# Designing a minibinder for a Nocardioides nuclear transport factor 2 family protein

Target sequence: MEDHRSDIAALESLRWGALLDGDTAALEQLMHDDLAYTHSNGLVDTRTEFLTRLTSGQLRYADIETSDQSIRIHADTTVVTGHAVLTTGSTESRLITPIRYTAVWARTSDGWRHVAWHSSPATV

Starting binder sequence: SIKEEMEAIGAILQAARDKVAAARRKFMEEAKAKGLEGTEEYKRTVAEFEGKLDALQPLMRLYIPQ

All structures and binding effects here are computed, and none has been tested experimentally.

## 1. Positions 6 and 18

With binder methionine 6 changed to glutamate and aspartate 18 to serine, is the variant predicted to lose affinity relative to its parent, the best design so far?

Result: Yes, predicted affinity falls, and the parent stays. In the binder's first helix, Met6 lies against target Leu43 and Asp18 hydrogen-bonds to target Ser93. Neither replacement holds a steady contact. Glutamate may suit a greasy leucine poorly, but either loss could be responsible.

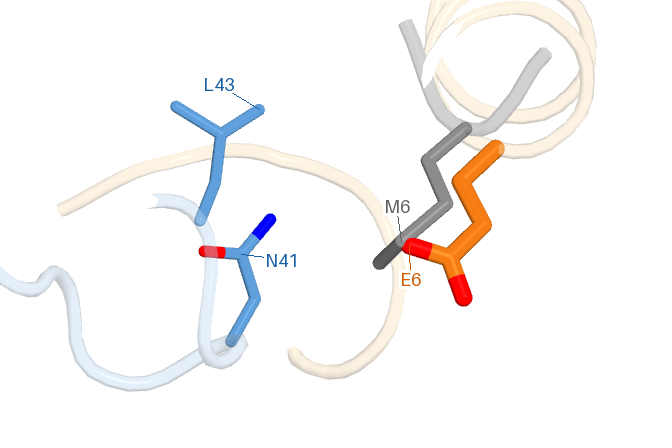
Methionine 6 to glutamate near target Asn41 and Leu43, with the old side chain gray, the new one orange and target residues blue. Only one of the repeated predictions is pictured each time, with dashes for its possible hydrogen bonds; only those that persist from model to model count as bonds in the text.

## 2. Position 17

If arginine 17 becomes glutamine, would you predict a stronger or weaker binder?

Result: Stronger, in the model. Like arginine, this first-helix glutamine rests against target Ser93, and it adds a hydrogen bond to the backbone of target Arg94. A shorter, neutral side chain may fit better beside that arginine. Gln17 is carried forward.

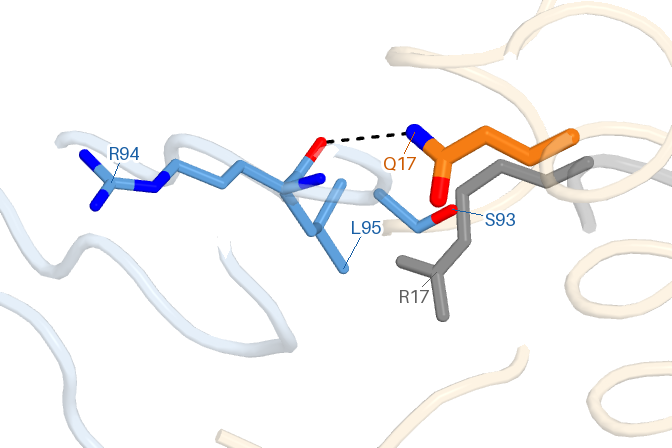
Arginine 17 to glutamine beside target Ser93, Arg94 and Leu95.

## 3. Position 3

If you try lysine 3 to leucine, what outcome for binding do you anticipate?

Result: A predicted decline, so Lys3 stays. Near the start of the first helix, lysine touches target Leu43, hydrogen-bonds to the Val44 backbone and forms salt bridges with Asp45 and Glu49, despite the like charge of nearby Arg53. Leucine keeps only the Leu43 contact, and its purely nonpolar side chain probably suits this charged patch poorly.

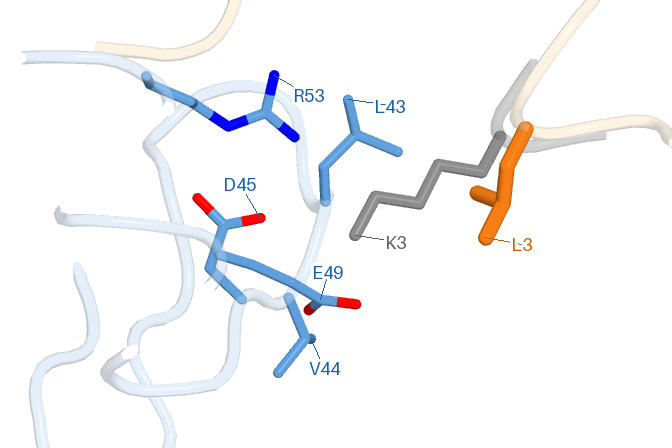
Lysine 3 to leucine with target Leu43, Val44, Asp45, Glu49 and Arg53.

## 4. Position 17

Is glutamine 17 to aspartate expected to leave the target bound more firmly than the parent does?

Result: No, about as firmly in the model, and Gln17 stays. Aspartate gives up the packing against target Ser93 and the bond to the Arg94 backbone, but hydrogen-bonds to Ser93. One polar interaction apparently substitutes for another.

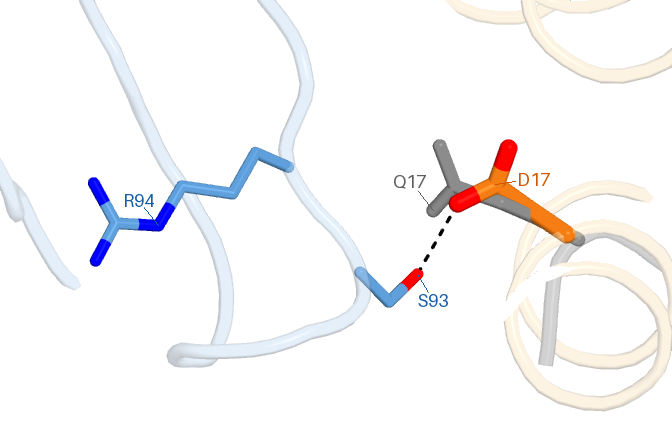
Glutamine 17 to aspartate near target Ser93 and Arg94.

## 5. Positions 6 and 7

Would a variant with methionine 6 to leucine and glutamate 7 to arginine be preferred over the parent for engaging the target?

Result: No, the parent is predicted to bind better and is kept. Leu6 loses methionine's contact with target Leu43. Arg7 cannot form glutamate's salt bridge with target Arg53 and leans on Gln58 instead. Binder Lys3 also loses its bridge to target Asp45, while binder Arg61 gains contact with target Leu95. The charge reversal is a plausible cause, though it is not isolated.

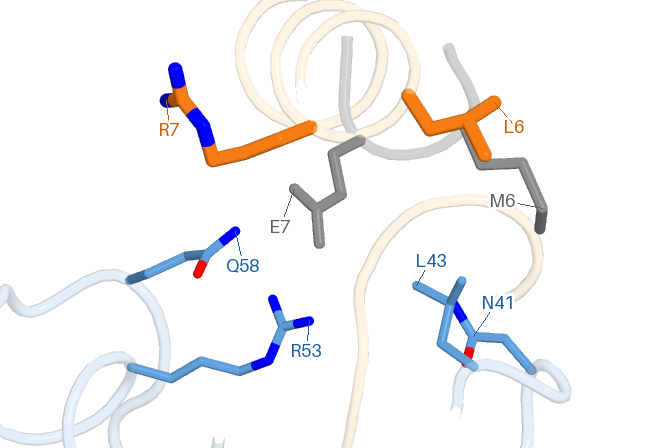
Glutamate 7 to arginine and methionine 6 to leucine with target Asn41, Leu43, Arg53 and Gln58.

## 6. Positions 3 and 11

Is the variant with lysine 3 to arginine and alanine 11 to arginine predicted to bind worse than the parent?

Result: No, it is predicted to bind better, and both substitutions are carried forward. Arg3 reproduces lysine's interactions, including the salt bridges to target Asp45 and Glu49. Position 11, in the same helix, has no lasting target contact before or after. The contacts do not explain the gain.

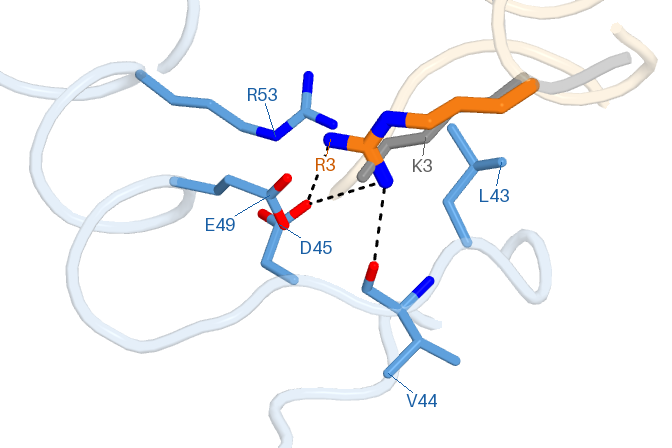
Lysine 3 to arginine with target Leu43, Val44, Asp45, Glu49 and Arg53.

## 7. Positions 62 and 66

Does the variant with leucine 62 to tryptophan and glutamine 66 to alanine lose predicted affinity?

Result: No, predicted affinity is preserved, and the parent stays. Position 62, in the second helix, only grazes target Asn41 either way. At the binder's tip, Ala66 loses hydrogen bonds to target Ser40 and Thr97 and contact with Leu95. It still touches Thr97 and bonds through its backbone to His39, suggesting that the glutamine side chain is dispensable.

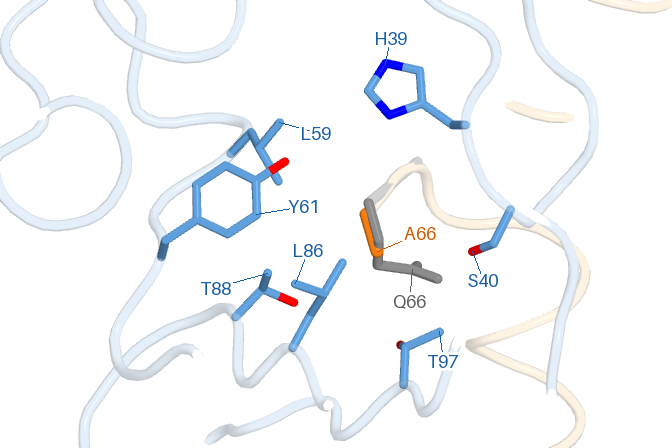
Glutamine 66 to alanine among target residues including His39, Ser40 and Thr97.

## 8. Positions 19 and 53

If lysine 19 becomes glutamate and leucine 53 becomes isoleucine, would you predict a stronger or weaker binder?

Result: Stronger, by prediction, and both substitutions are kept. Neither position, in the first and second helices respectively, steadily touches the target before or after. Elsewhere, binder Gln17 trades packing for a hydrogen bond with target Ser93, and binder Ala21 settles against that serine. The effect may be indirect, through how the helices sit.

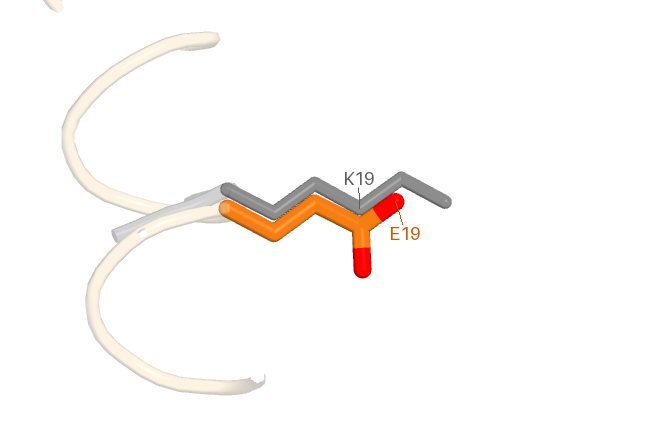
Lysine 19 to glutamate, with no target residue close enough to draw.

## 9. Positions 6, 43 and 62

If you try methionine 6 to threonine, lysine 43 to glutamate and leucine 62 to alanine, what do you anticipate for binding?

Result: A predicted improvement, and this variant becomes the parent. Thr6 keeps methionine's contact with target Leu43, though not the one with Asn41. In the second helix, binder position 43 still makes no steady contact, and position 62 still just brushes target Asn41. These contacts neither explain the gain nor single out a substitution.

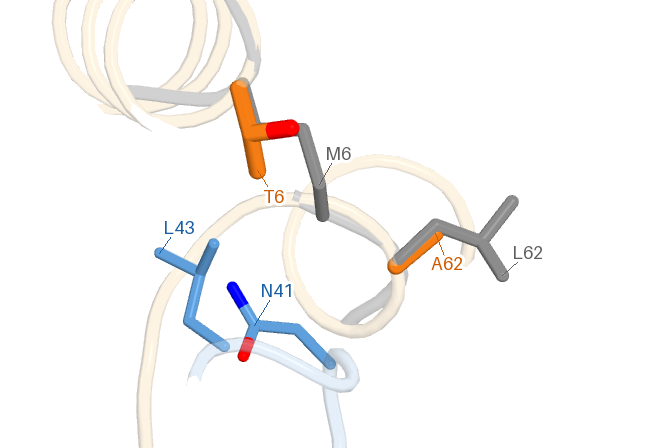
Methionine 6 to threonine and leucine 62 to alanine near target Asn41 and Leu43.

## 10. Position 22

Is alanine 22 to glycine expected to leave the target bound more firmly than the parent does?

Result: No, predicted binding is much the same, and Ala22 stays. Both residues merely skim target Glu92 from the first helix, so removing the methyl group probably costs the interface little.

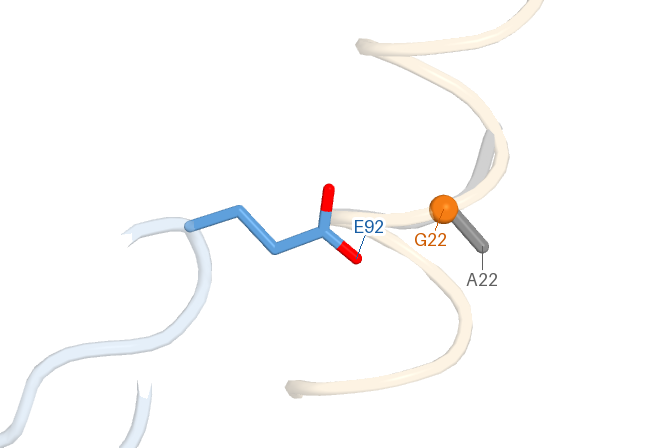
Alanine 22 to glycine near target Glu92.

## 11. Positions 17 and 62

Would a variant with glutamine 17 to histidine and alanine 62 to leucine be preferred over the parent for engaging the target?

Result: No, the parent is predicted to bind far better and stays. His17 touches and hydrogen-bonds to target Ser93 but loses the bond to the Arg94 backbone. Binder Ala21 leaves Ser93 and binder Arg24 releases the target's Glu92 backbone, although binder Gln14 and Arg25 gain contacts on this loop.

Leu62 remains marginal beside target Asn41 and was present in earlier parents, so suspicion falls on histidine. Since aspartate loses the Arg94 bond harmlessly, the rigid ring's fit is the likelier problem.

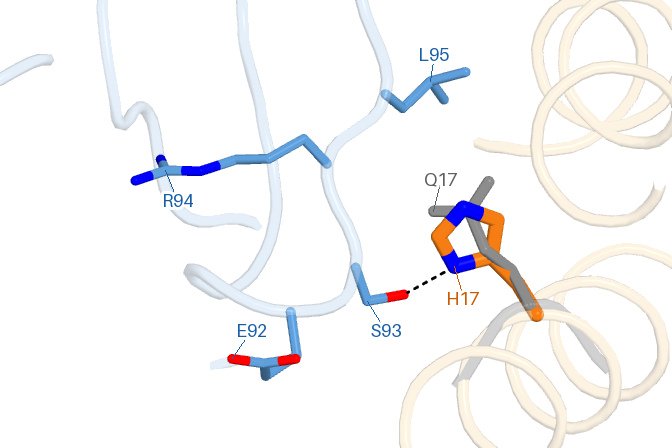
Glutamine 17 to histidine beside target Glu92, Ser93, Arg94 and Leu95.

## 12. Positions 25 and 63

Is the variant with arginine 25 to glycine and tyrosine 63 to phenylalanine predicted to bind worse than the parent?

Result: No, the predictions are comparable, and the parent stays. Gly25 gives up the first helix's salt bridge to target Glu92, which apparently contributes little. At the end of the second helix, position 63 bonds to target Asn41 through its backbone, which needs no tyrosine hydroxyl.

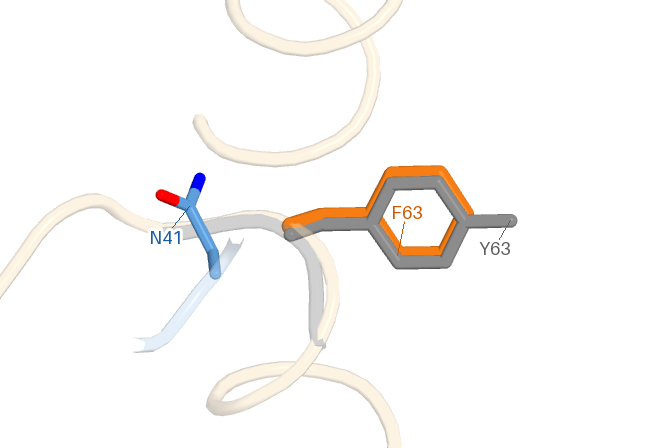
Tyrosine 63 to phenylalanine near target Asn41.

## 13. Positions 60 and 66

Does the variant with methionine 60 to histidine and glutamine 66 to arginine lose predicted affinity?

Result: Yes, the predicted loss is large, and the parent stays. In the parent, second-helix Met60 lies against target Leu95, while Gln66 contacts target His39, Thr88, Leu95 and Thr97. The variant cannot be placed reliably on the target, so its contacts are unknown. A polar ring may spoil the hydrophobic packing, or arginine may crowd the tip.

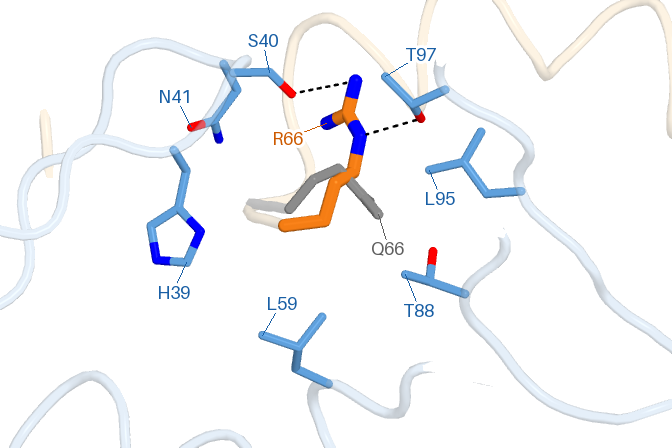
Glutamine 66 to arginine among target residues including His39, Thr88, Leu95 and Thr97.

## 14. Positions 7 and 61

If glutamate 7 becomes glutamine and arginine 61 becomes lysine, would you predict a stronger or weaker binder?

Result: Weaker, in the model, so neither is kept. Gln7 still touches target Leu43 but exchanges the Arg53 salt bridge for a hydrogen bond. In the second helix, Lys61 keeps contact with target Thr97 and adds Leu95, but loses arginine's bond to the Ile96 backbone. Contacts at the binder's tail also shift. Either weakened polar link could account for the decline.

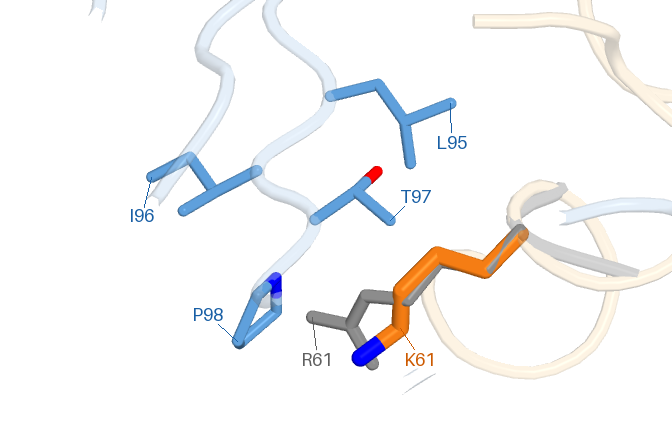
Arginine 61 to lysine with target Leu95, Ile96, Thr97 and Pro98.

## 15. Position 66

If you try glutamine 66 to asparagine, what outcome for binding do you anticipate?

Result: Essentially no predicted change, and Gln66 stays. The shorter amide leaves target Thr88, Leu95 and Thr97, hydrogen-bonds to Ser40 and touches Leu86. Its backbone still bonds to target His39 and now also to Tyr61. The new contacts seem to balance the old.

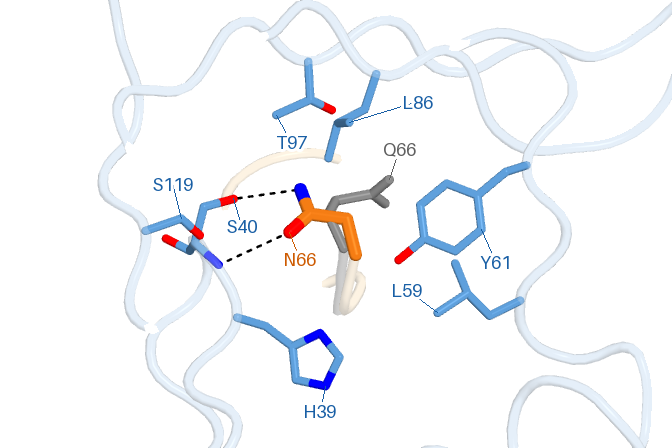
Glutamine 66 to asparagine among target residues including His39, Ser40, Tyr61 and Leu86.

## 16. Position 3

Is arginine 3 to glutamate expected to leave the target bound more firmly than the parent does?

Result: No, about as firmly in the model, and Arg3 stays. Glutamate keeps contact with target Leu43 but loses the Val44 bond and the bridges to Asp45 and Glu49. It also removes the like charge near target Arg53, and binder Pro65 gains contact with Leu43, which may compensate. Lost salt bridges alone therefore seem insufficient to explain leucine's earlier decline.

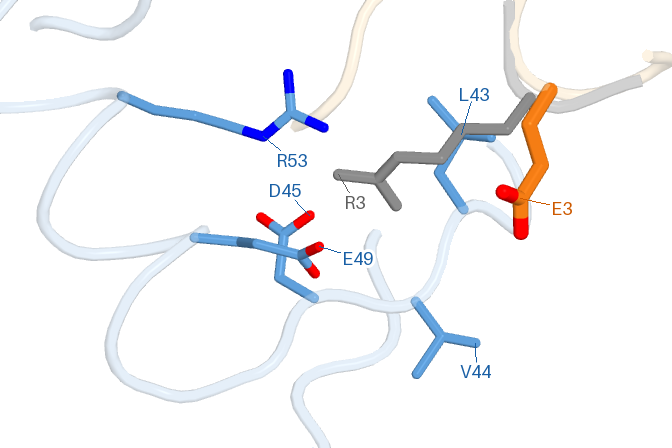
Arginine 3 to glutamate with target Leu43, Val44, Asp45, Glu49 and Arg53.

## 17. Positions 21 and 64

Would a variant with alanine 21 to histidine and isoleucine 64 to threonine be preferred over the parent for engaging the target?

Result: No, the parent is predicted to bind far better and stays. First-helix His21 keeps alanine's contacts with target Glu92 and Ser93 and bonds to the Glu92 backbone, which binder Arg24 releases. In the tail, Thr64 loses isoleucine's packing against target Leu95, and its backbone bonds to Asn41 as binder Tyr63 lets go. Lost hydrophobic contact, crowding at the loop, or both may be responsible.

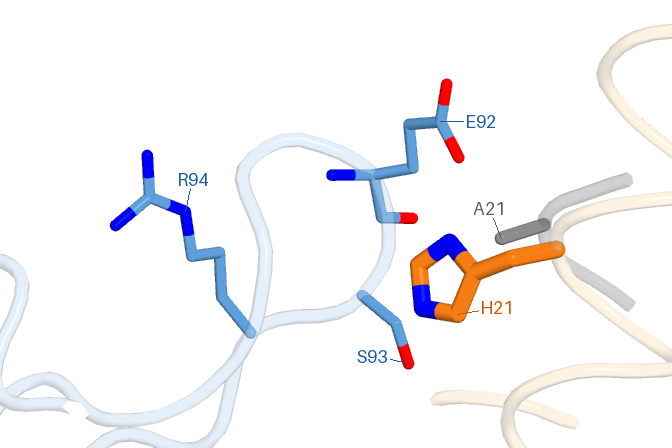
Alanine 21 to histidine beside target Glu92, Ser93 and Arg94.

## The best design

Variant 9 is the best overall, with a confidently modeled interface and far better predicted binding than the start. It carries Arg3, Thr6, Arg11, Gln17, Glu19, Glu43, Ile53 and Ala62.

Final binder sequence: SIREETEAIGRILQAAQDEVAAARRKFMEEAKAKGLEGTEEYERTVAEFEGKIDALQPLMRAYIPQ

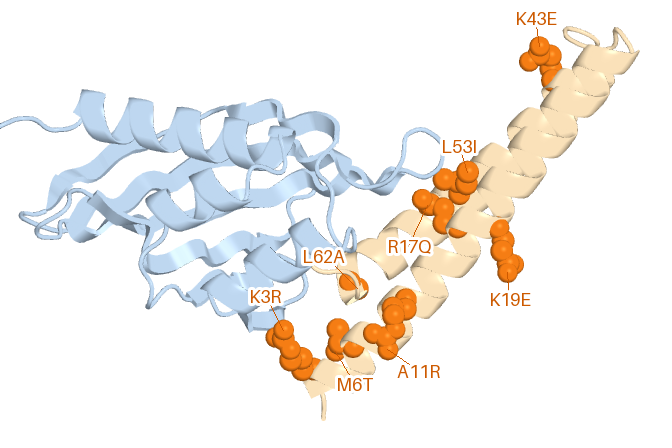
The final complex, with the target pale blue, the binder pale orange and side chains that differ from the start as orange spheres.

## What the target wants

Around target Leu43, the predictions favor a charged residue at binder position 3, a side chain at 6 that keeps the Leu43 contact, and glutamate at 7 facing target Arg53. Along the target's Glu92 to Arg94 stretch, they favor glutamine or aspartate at 17, with Asp18 and a small Ala21. Against the target's Leu95 to Thr97 strand, they favor hydrophobic Met60 and Ile64, with Arg61 and the never-varied Gln57 bonding to the backbone. Positions 22, 25, 62 and 63 look tolerant, and 66 accepts alanine or either amide.

The predictions disfavor leucine at 3 and, most strongly, the variants carrying histidine at 17, 21 or 60, the last alongside arginine at 66. Apart from those for positions 3, 17 and 22 and the amides at 66, these preferences rest on combined substitutions and remain tentative.